Reading the interface between a minibinder and a 2'-phosphotransferase

The target, a 2'-phosphotransferase from Pentapetalae, or possibly one domain of it: MSPEEAPVCVHGTYRKNLESILASGLKRMNRMHLHFSCGLPTDGMRRDVNLLIFLDIKKALEDGIAFYISDNKVILTEGVDGVVPVDYFQKIESWPSRQPIPF

The starting binder, 94 residues long: SRLRREMRALAREQRAFFRRMKRRKREELRRARSPRERREIRRLYAKMFEAVDAFVGEYDDPAYASGPSPEAAFYALRRAMRTPEFRAFRRRIR

This is the structural model for those sequences.
């Protein structure tokens, strides 16, 4: 897949997880893949998330991390041994207020 | 409630299936003879894992939940399980 196929690559989560995510990266935990949305929650991401983590997917693809787009327009990756490191975070925002969160 | 019981039962069933999927993927990748074949194996398993991943992960580890609610993931997984592609895949893993 190419970076142009996913101009937005975003993971919705909770503010309470932010410290752990910044310390260790975004982990797949008990999943086979990490799941990212191609767009903001109006089309895919739902429910009570309050934090958005945007990936620099171009950098990640250039560094050899494989990504797949499902028929449901979900972006899937195994990361590097199940982790997407903070080095690949483009930006972090609150949701729904969309306020930038420095990291 | 009946929905919560059904979700619990499905979660137990899908955890066992998830472990079989992971084991089988490793075996198939080990036997693969080309980078093209490995890519195809990974793509197939990514497609099949999507709904199982969302439901089992949301149910077992809500701290990293980023997808639909557990109820929405449950219904999405049930829909996926009825597709011919998923049924064929489930038979293959056996």
């Amino acid at each position: 897949m190419s970076p142009e196929e996913a101009p937005v690559c975003v993971h919705g989560t909770y503010r309470k997880n932010l410290e752990s995510i910044l310390a260790s990266g975004l982990k797949r935990m008990n999943r086979m893949h990490l799941h990212f949305s191609c767009g903001l929650p109006t089309d895919g991401m739902r429910r009570d998330v309050n934090l958005l983590i945007f990936l620099d997917i171009k950098k990640a693809l250039e560094d050899g991390i494989a990504f797949y787009i499902s028929d449901n327009k979900v972006i899937l990756t195994e990361g590097v041994d199940g982790v997407v490191p903070v080095d690949y975070f483009q930006k972090i925002e609150s949701w729904p207020s969309r306020q930038p969160i420095p990291f | 409630s009946r929905l919560r019981r059904e979700m619990r039962a499905l979660a137990r069933e899908q955890r066992a299936f998830f472990r079989r999927m992971k084991r089988r993927k490793r075996e198939e990748l080990r036997r693969a003879r080309s980078p093209r074949e490995r890519r195809e194996i990974r793509r197939l398993y990514a497609k099949m894992f999507e709904a199982v991943d969302a439901f089992v992960g949301e149910y077992d580890d809500p701290a990293y939940a980023s997808g639909p609610s557990p109820e929405a993931a449950f219904y999405a997984l049930r829909r996926a399980m009825r597709t011919p592609e998923f049924r064929a895949f489930r038979r293959r893993i056996r």

The site centers on target loop residues M29 to H33. Two binder helices gather around target M32, and the second extends across strands bearing target H35, Y68, S70 and V74. The binder loop that follows lies near target Y14 and N17. Nothing here is measured in a laboratory: structures and binding effects alike are computed.

Each round mutates the running best, initially the starting binder, and its mutations carry forward only if they improve on it. Residues belong to the binder unless marked as the target's.

Round 1. Q: In the loop, the A63 backbone hydrogen-bonds to target N17, G67 grazes target R46, and S69 has no lasting contact. What do A63→D, G67→F and S69→T do? A: They are predicted to be very harmful, and the binder cannot be placed reliably. Larger side chains may crowd the loop or restrict its backbone, but no single mutation can be blamed.

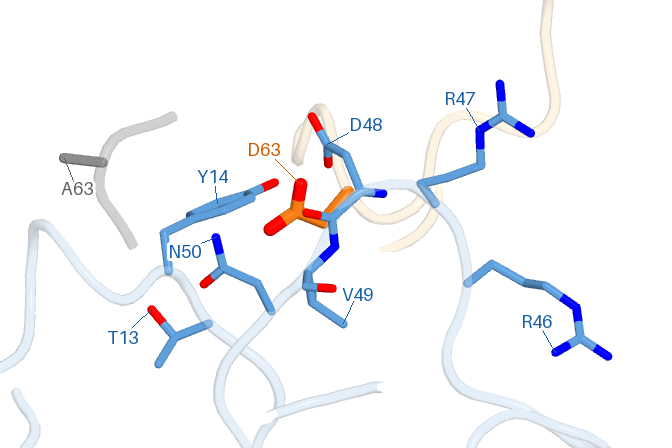
A63→D laid onto the earlier pose near target T13, Y14 and R46, with the old side chain gray, the new one orange and target residues blue. These views use one predicted model apiece and draw its polar contacts as dashes; the text counts only contacts that most of the models share.

Round 2. Q: D53 hydrogen-bonds to target H35 and the backbone of target M32 and H33. Y64 rests on target I21 and M29, and S66 skims target H11, G12, H35 and M45. How do D53→I, Y64→Q and S66→L fare? A: The prediction is severe harm, with no dependable binding arrangement. Isoleucine cannot make aspartate's side-chain hydrogen bonds, which is one likely cause.

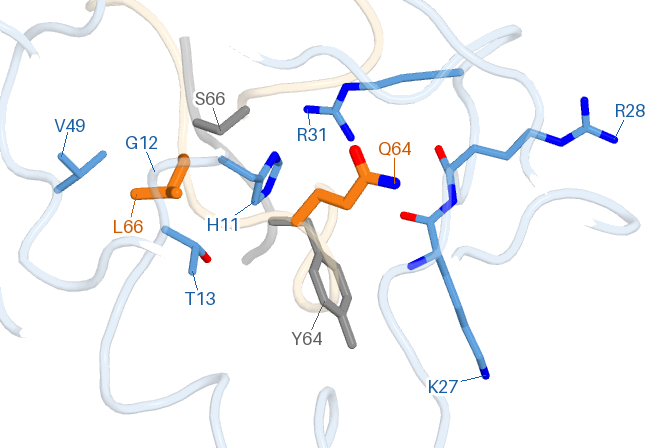
Y64→Q and S66→L laid onto the earlier pose, near target H11, G12, R28 and R31.

Round 3. Q: K25 forms a salt bridge with target E78, and F49 lies against target M32. What follows from K25→L and F49→L? A: This pair is predicted to be very harmful. With the binder's position uncertain, there are no new contacts to read, though leucine plainly offers target E78 no polar partner.

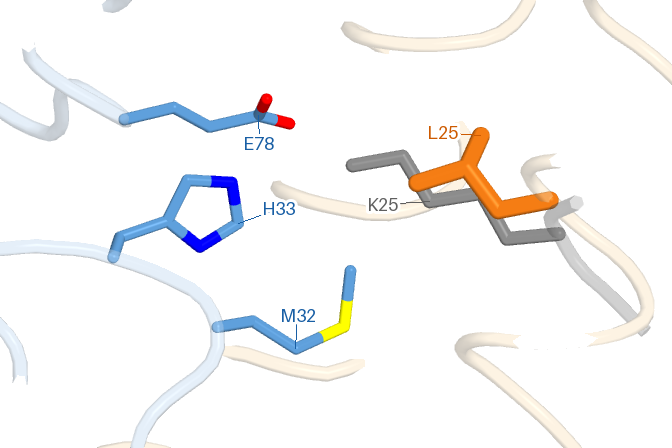
K25→L beside target M32, H33 and E78.

Round 4. Q: F18 covers target N30, R31 and M32, F49 also meets that methionine, and the A63 backbone bonds to target N17. What about F18→E, F49→W and A63→Q? A: Great harm is predicted, and no convincing complex forms. A charge and a larger ring around target M32 could both upset packing, although the loop mutation may contribute.

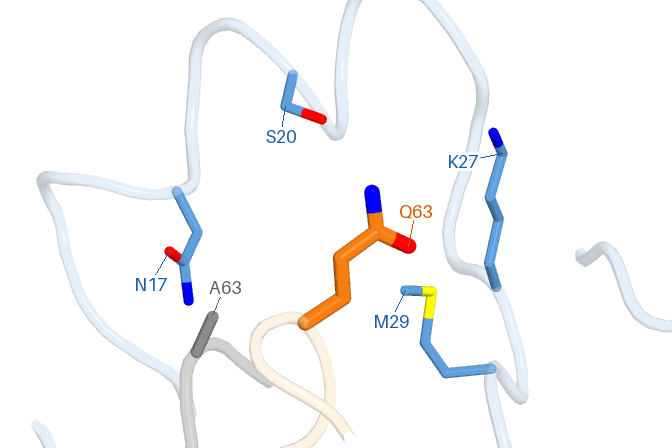
A63→Q laid onto the earlier pose, near target N17, S20, K27 and M29.

Round 5. Q: P62 brushes target Y14, while Y64 sits against target I21 and M29. How does the loop respond to P62→M and Y64→H? A: These are predicted to be harmful, though less so than the preceding sets, and placement is again unreliable. Losing proline's rigidity or some of tyrosine's packing surface could be responsible.

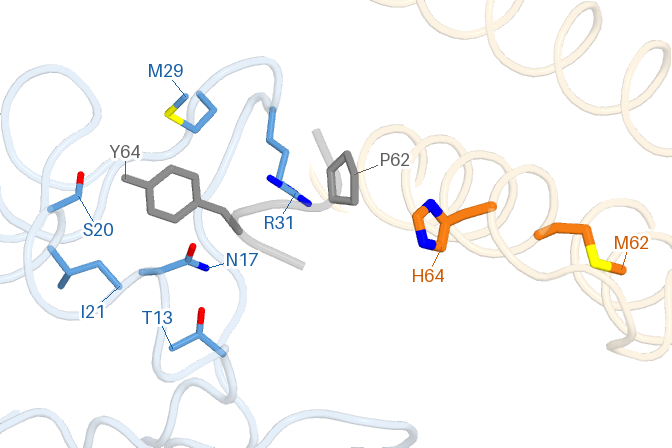
P62→M and Y64→H laid onto the earlier pose, near target N17, I21 and M29.

Round 6. Q: D53 hydrogen-bonds to target M32, H33 and H35, and Y64 leans on target I21 and M29. What happens with D53→N and Y64→M? A: The combination is predicted to be very harmful and leaves no trustworthy pose. Asparagine keeps aspartate's shape but loses its charge and swaps an acceptor for a donor, so this spot may need a carboxylate. However, both replacements of D53 come with a mutation of Y64, and their effects cannot be separated.

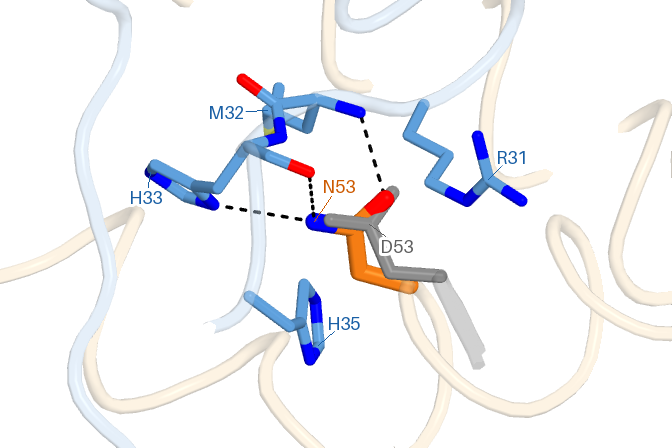
D53→N among target R31, M32, H33 and H35.

Round 7. Q: R39 and E58, on the second helix, have no consistent target partners. What comes of R39→E and E58→A? A: They are predicted to be helpful, and both enter the running best. E39 touches and hydrogen-bonds to target Y68, and the A58 backbone bonds to target R46. Elsewhere, V56 reaches target N30 and S66 bonds to the backbone of target G12. The spread of these gains suggests a small resettling of the binder, which either mutation could cause.

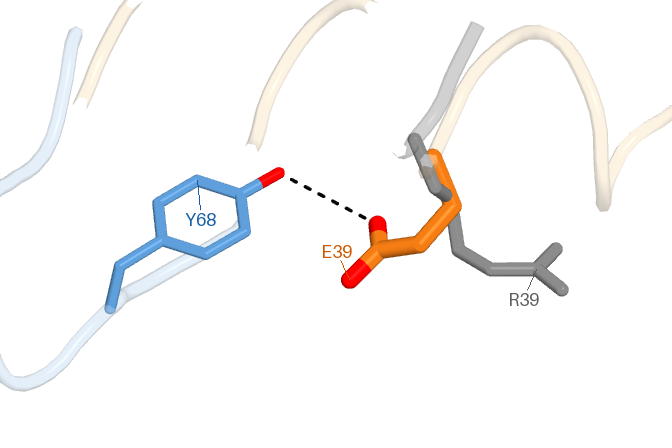
R39→E beside target Y68.

Round 8. Q: On the first helix, K22 touches target M32 but sits near the like charge of target R28, while K25 pairs with target E78. What is the effect of K22→Q and K25→T? A: It is predicted to be harmful. Q22 still meets target M32, but T25 only grazes it and the salt bridge disappears. That loss probably outweighs both the relief from repulsion and a new bridge between K47 and target D71.

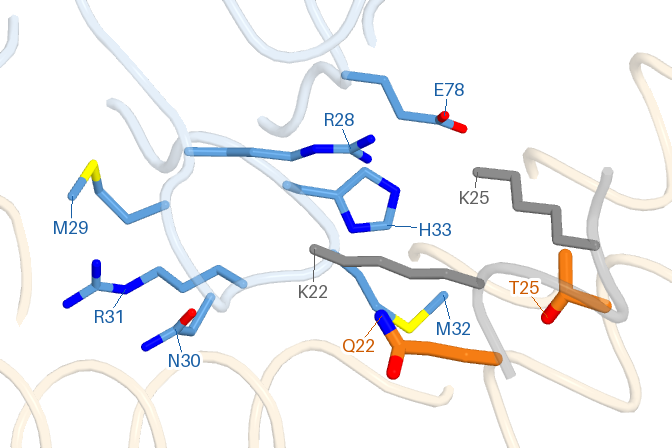
K22→Q and K25→T near target R28, M32 and E78.

Round 9. Q: R15 on the first helix makes no regular contact, and A54 on the second just reaches target H35. How do R15→K and A54→L turn out? A: They are predicted to be very harmful, with no reliable placement. One plausible reading is that leucine needs more room than exists beside D53, and so disturbs its hydrogen bonds.

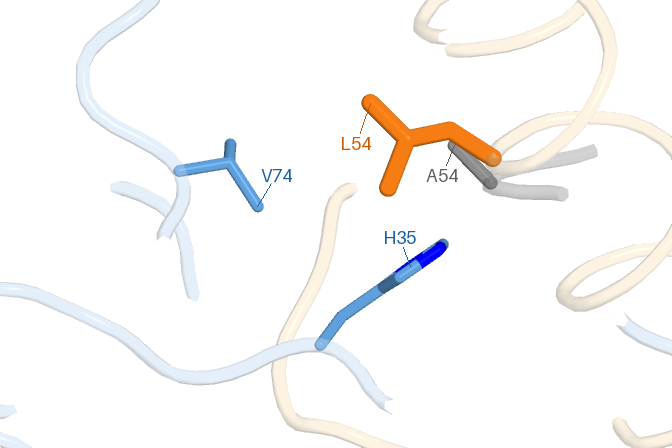
A54→L near target H35 and V74.

Round 10. Q: R43 on the second helix lies along target Y68, and loop residue G67 shares a backbone-to-backbone hydrogen bond with target R46. What do R43→V and G67→M bring? A: The predicted effect is harmful. V43 still touches target Y68, though E39 stops packing there, and M67 trades the backbone bond for contact with target M45. Glycine may permit a loop shape that bulky residues resist, which would also fit round 1.

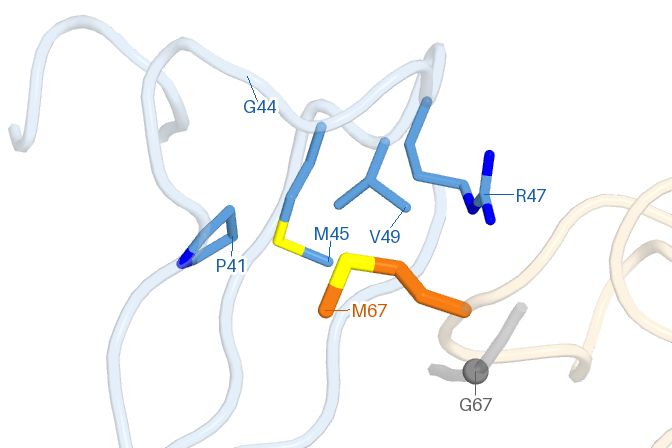
G67→M near target G44, M45 and R47.

Round 11. Q: R15 has no settled partner, and K25 bridges to target E78. What if R15→K accompanies K25→S? A: This is predicted to be harmful. K15 remains unengaged, S25 merely brushes target M32, and V56 leaves target N30. As in round 8, a short side chain loses target E78, the likely cost. The harm is smaller than in round 9, which shares R15→K, pointing to A54→L as the main trouble there.

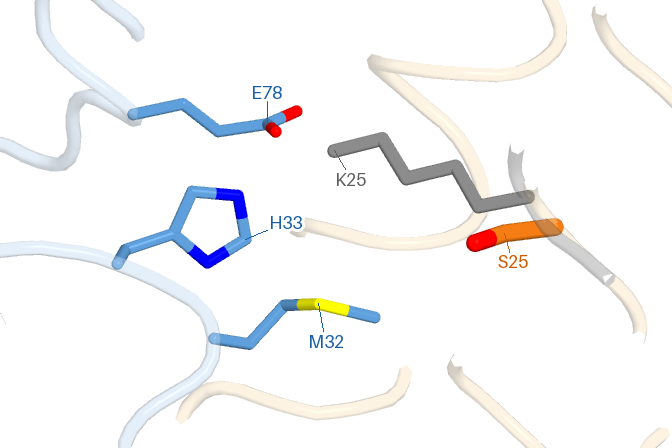
K25→S near target M32, H33 and E78.

Round 12. Q: K25 pairs with target E78, while S66 touches target H11 and bonds to the backbone of target G12. Where do K25→Y and S66→H lead? A: The pair is predicted to be helpful and joins the running best. Y25 rests against target M32 and E78 and hydrogen-bonds to the latter. H66 nestles among target H11, H35, F36, S37 and M45, with hydrogen bonds to target G12, H35 and S37. Both rings combine packing surface with polar groups, so either could supply the gain.

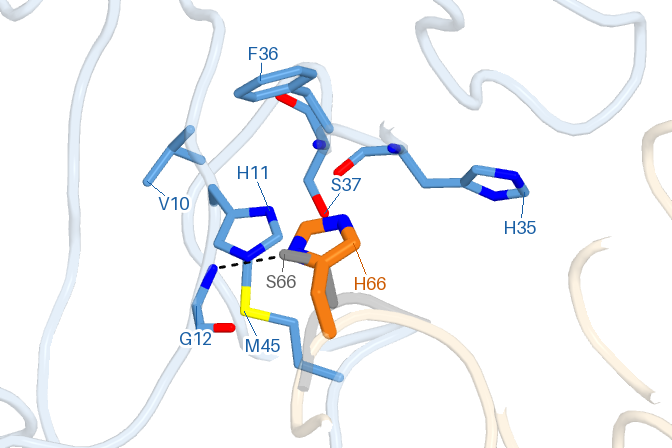
S66→H among target H11, G12, H35, F36 and S37.

Round 13. Q: Three rings surround target M32. F18 also touches target R31, Y25 bonds to target E78, and F49 meets target H33. What results from F18→L, Y25→K and F49→A? A: Together they are predicted to be helpful, and all carry forward. L18 only skims the target loop, A49 still touches target M32, and K25 regains its salt bridge. R15 now reaches target N30, and K22 lies against target R28 despite their like charges. Less bulk may let the helices settle more comfortably, although the harm in round 3 shows that shrinking position 49 is no guarantee.

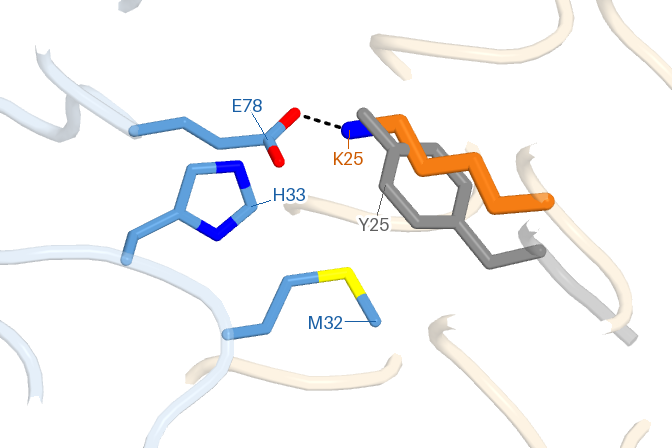
Y25→K beside target M32, H33 and E78.

Round 14. Q: In the running best, the P62 backbone bonds to target N17 and H66 rests on target S37. How do P62→L and H66→E compare? A: They are predicted to be harmless but bring no clear gain, so neither is kept. L62 meets target M29 and R31, while E66 touches target H11 and bonds to target S37 and the backbone of target G12. These contacts may offset the loss of a salt bridge from D61 to target R31.

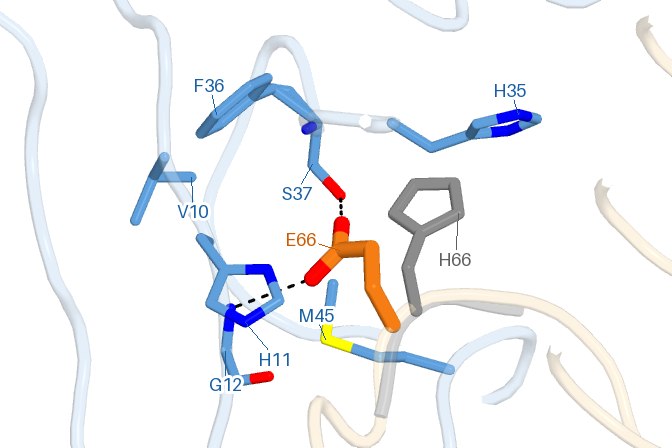
H66→E near target H11, G12 and S37.

Round 15. Q: A49 touches target M32, and D61 pairs with target R31. What do A49→Q and D61→S do? A: The result is predicted to be very harmful. Q49 keeps target M32 and adds a hydrogen bond to target H33, but S61 disengages, R15 leaves target N30, and the A63 backbone loses bonds to target H11 and T13. Removing the acid may loosen the loop, or glutamine may push the helices out of place.

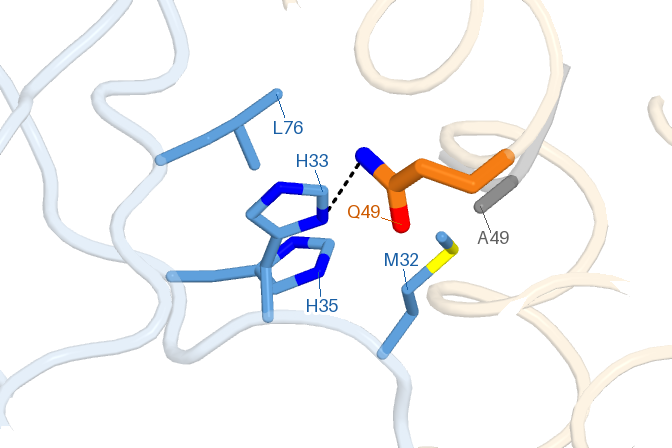
A49→Q near target M32, H33, H35 and L76.

Round 16. Q: R42 on the second helix leans on target Y68, and D61 bridges to target R31. What about R42→Y and D61→E? A: A helpful effect is predicted, and both pass into the running best. Y42 lies against target A66, while E61 exchanges the salt bridge for packing with target M29. L18, A46 and E50 gain contact with target R31, Y68 and L76, respectively. Broader packing may compensate for several lost hydrogen bonds, including the one from E39 to target Y68.

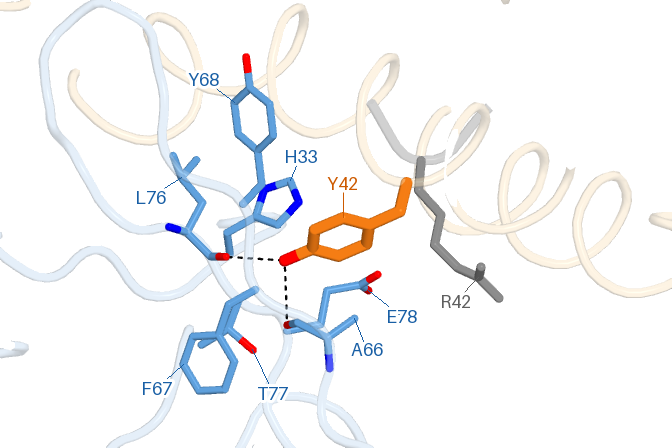
R42→Y near target A66, Y68 and L76.

Round 17. Q: Y42 contacts target A66, and the A63 backbone bonds to target N17. How do Y42→F and A63→I fare? A: They are predicted to be harmful. F42 keeps its partner, whereas I63 touches target N17 without the hydrogen bond, and L18, E50 and D53 each lose some packing. A larger residue at 63 is the likelier cause, consistent with rounds 1 and 4, though the missing tyrosine hydroxyl could matter too.

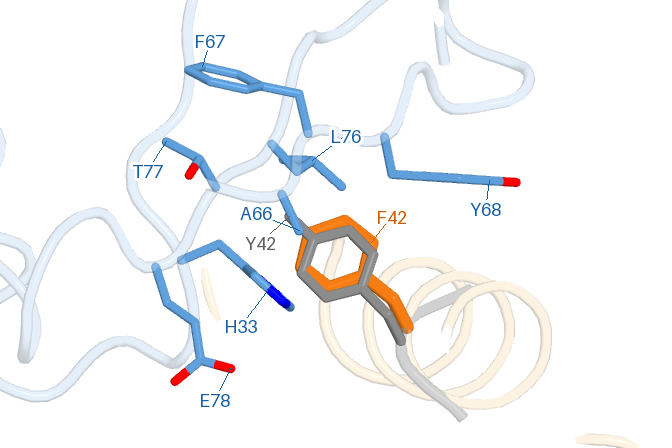
Y42→F near target A66, Y68 and E78.

Round 18. Q: Y42 rests on target A66, and H66 sits among target H11, H35, F36 and S37. What happens on restoring the starting residues with Y42→R and H66→S? A: The reversal is predicted to be harmless, about level with the running best, which stays in place. R42 returns to target Y68, S66 bonds to the backbone of target G12 and touches target V49, and Y64 regains target M29. These alternatives apparently suffice, a caution against crediting Y42 or H66 alone for earlier gains.

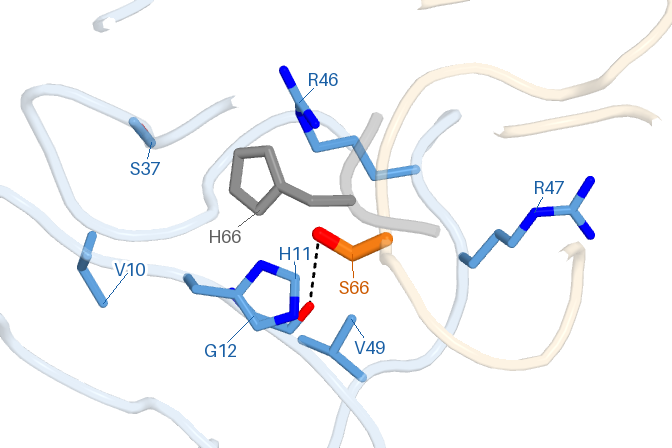
H66→S near target H11, G12, S37 and V49.

The overall best is the design from round 16, predicted to bind far better than the start and with a confidently modelled interface. It carries F18→L, R39→E, R42→Y, F49→A, E58→A, D61→E and S66→H.

Its sequence: SRLRREMRALAREQRAFLRRMKRRKREELRRARSPREREEIYRLYAKMAEAVDAFVGAYDEPAYAHGPSPEAAFYALRRAMRTPEFRAFRRRIR

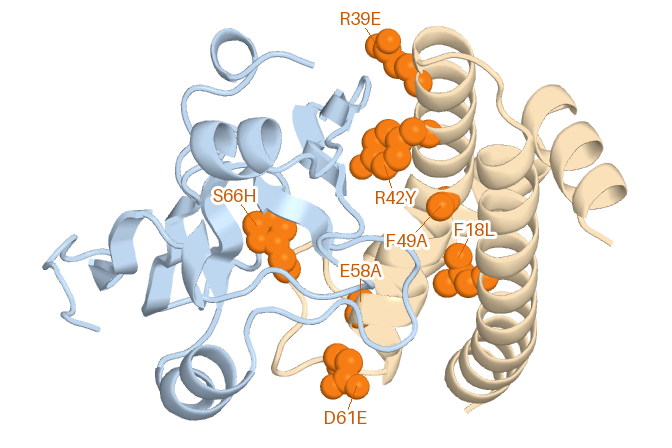
The whole final complex, with the target pale blue, the binder pale orange and side chains that differ from the start as orange spheres.

What does this target want from a binder? The predictions favor enclosing target M32 with M21, K22, K25, Y45 and A49, while D53 hydrogen-bonds to the adjoining target backbone and histidines. Leucine at 18 and alanine at 49 serve well together, so large rings appear unnecessary there. Position 25 suits a long side chain with a polar tip that reaches target E78, such as lysine or tyrosine. Along the strands, R43 and A46 cover target Y68, and E50 bonds to target S70 and N72.

In the binder loop, the favored designs keep an acid at 61, alanine at 63, tyrosine at 64 and glycine at 67. Position 66 accommodates several hydrogen-bonding side chains, namely histidine, glutamate and serine, and helix position 42 accepts tyrosine or arginine. The predictions argue against replacing D53, putting a short or purely hydrophobic residue at 25, or adding bulk at 54, 63 or 67. Because every round combines mutations, each of these preferences remains an inference.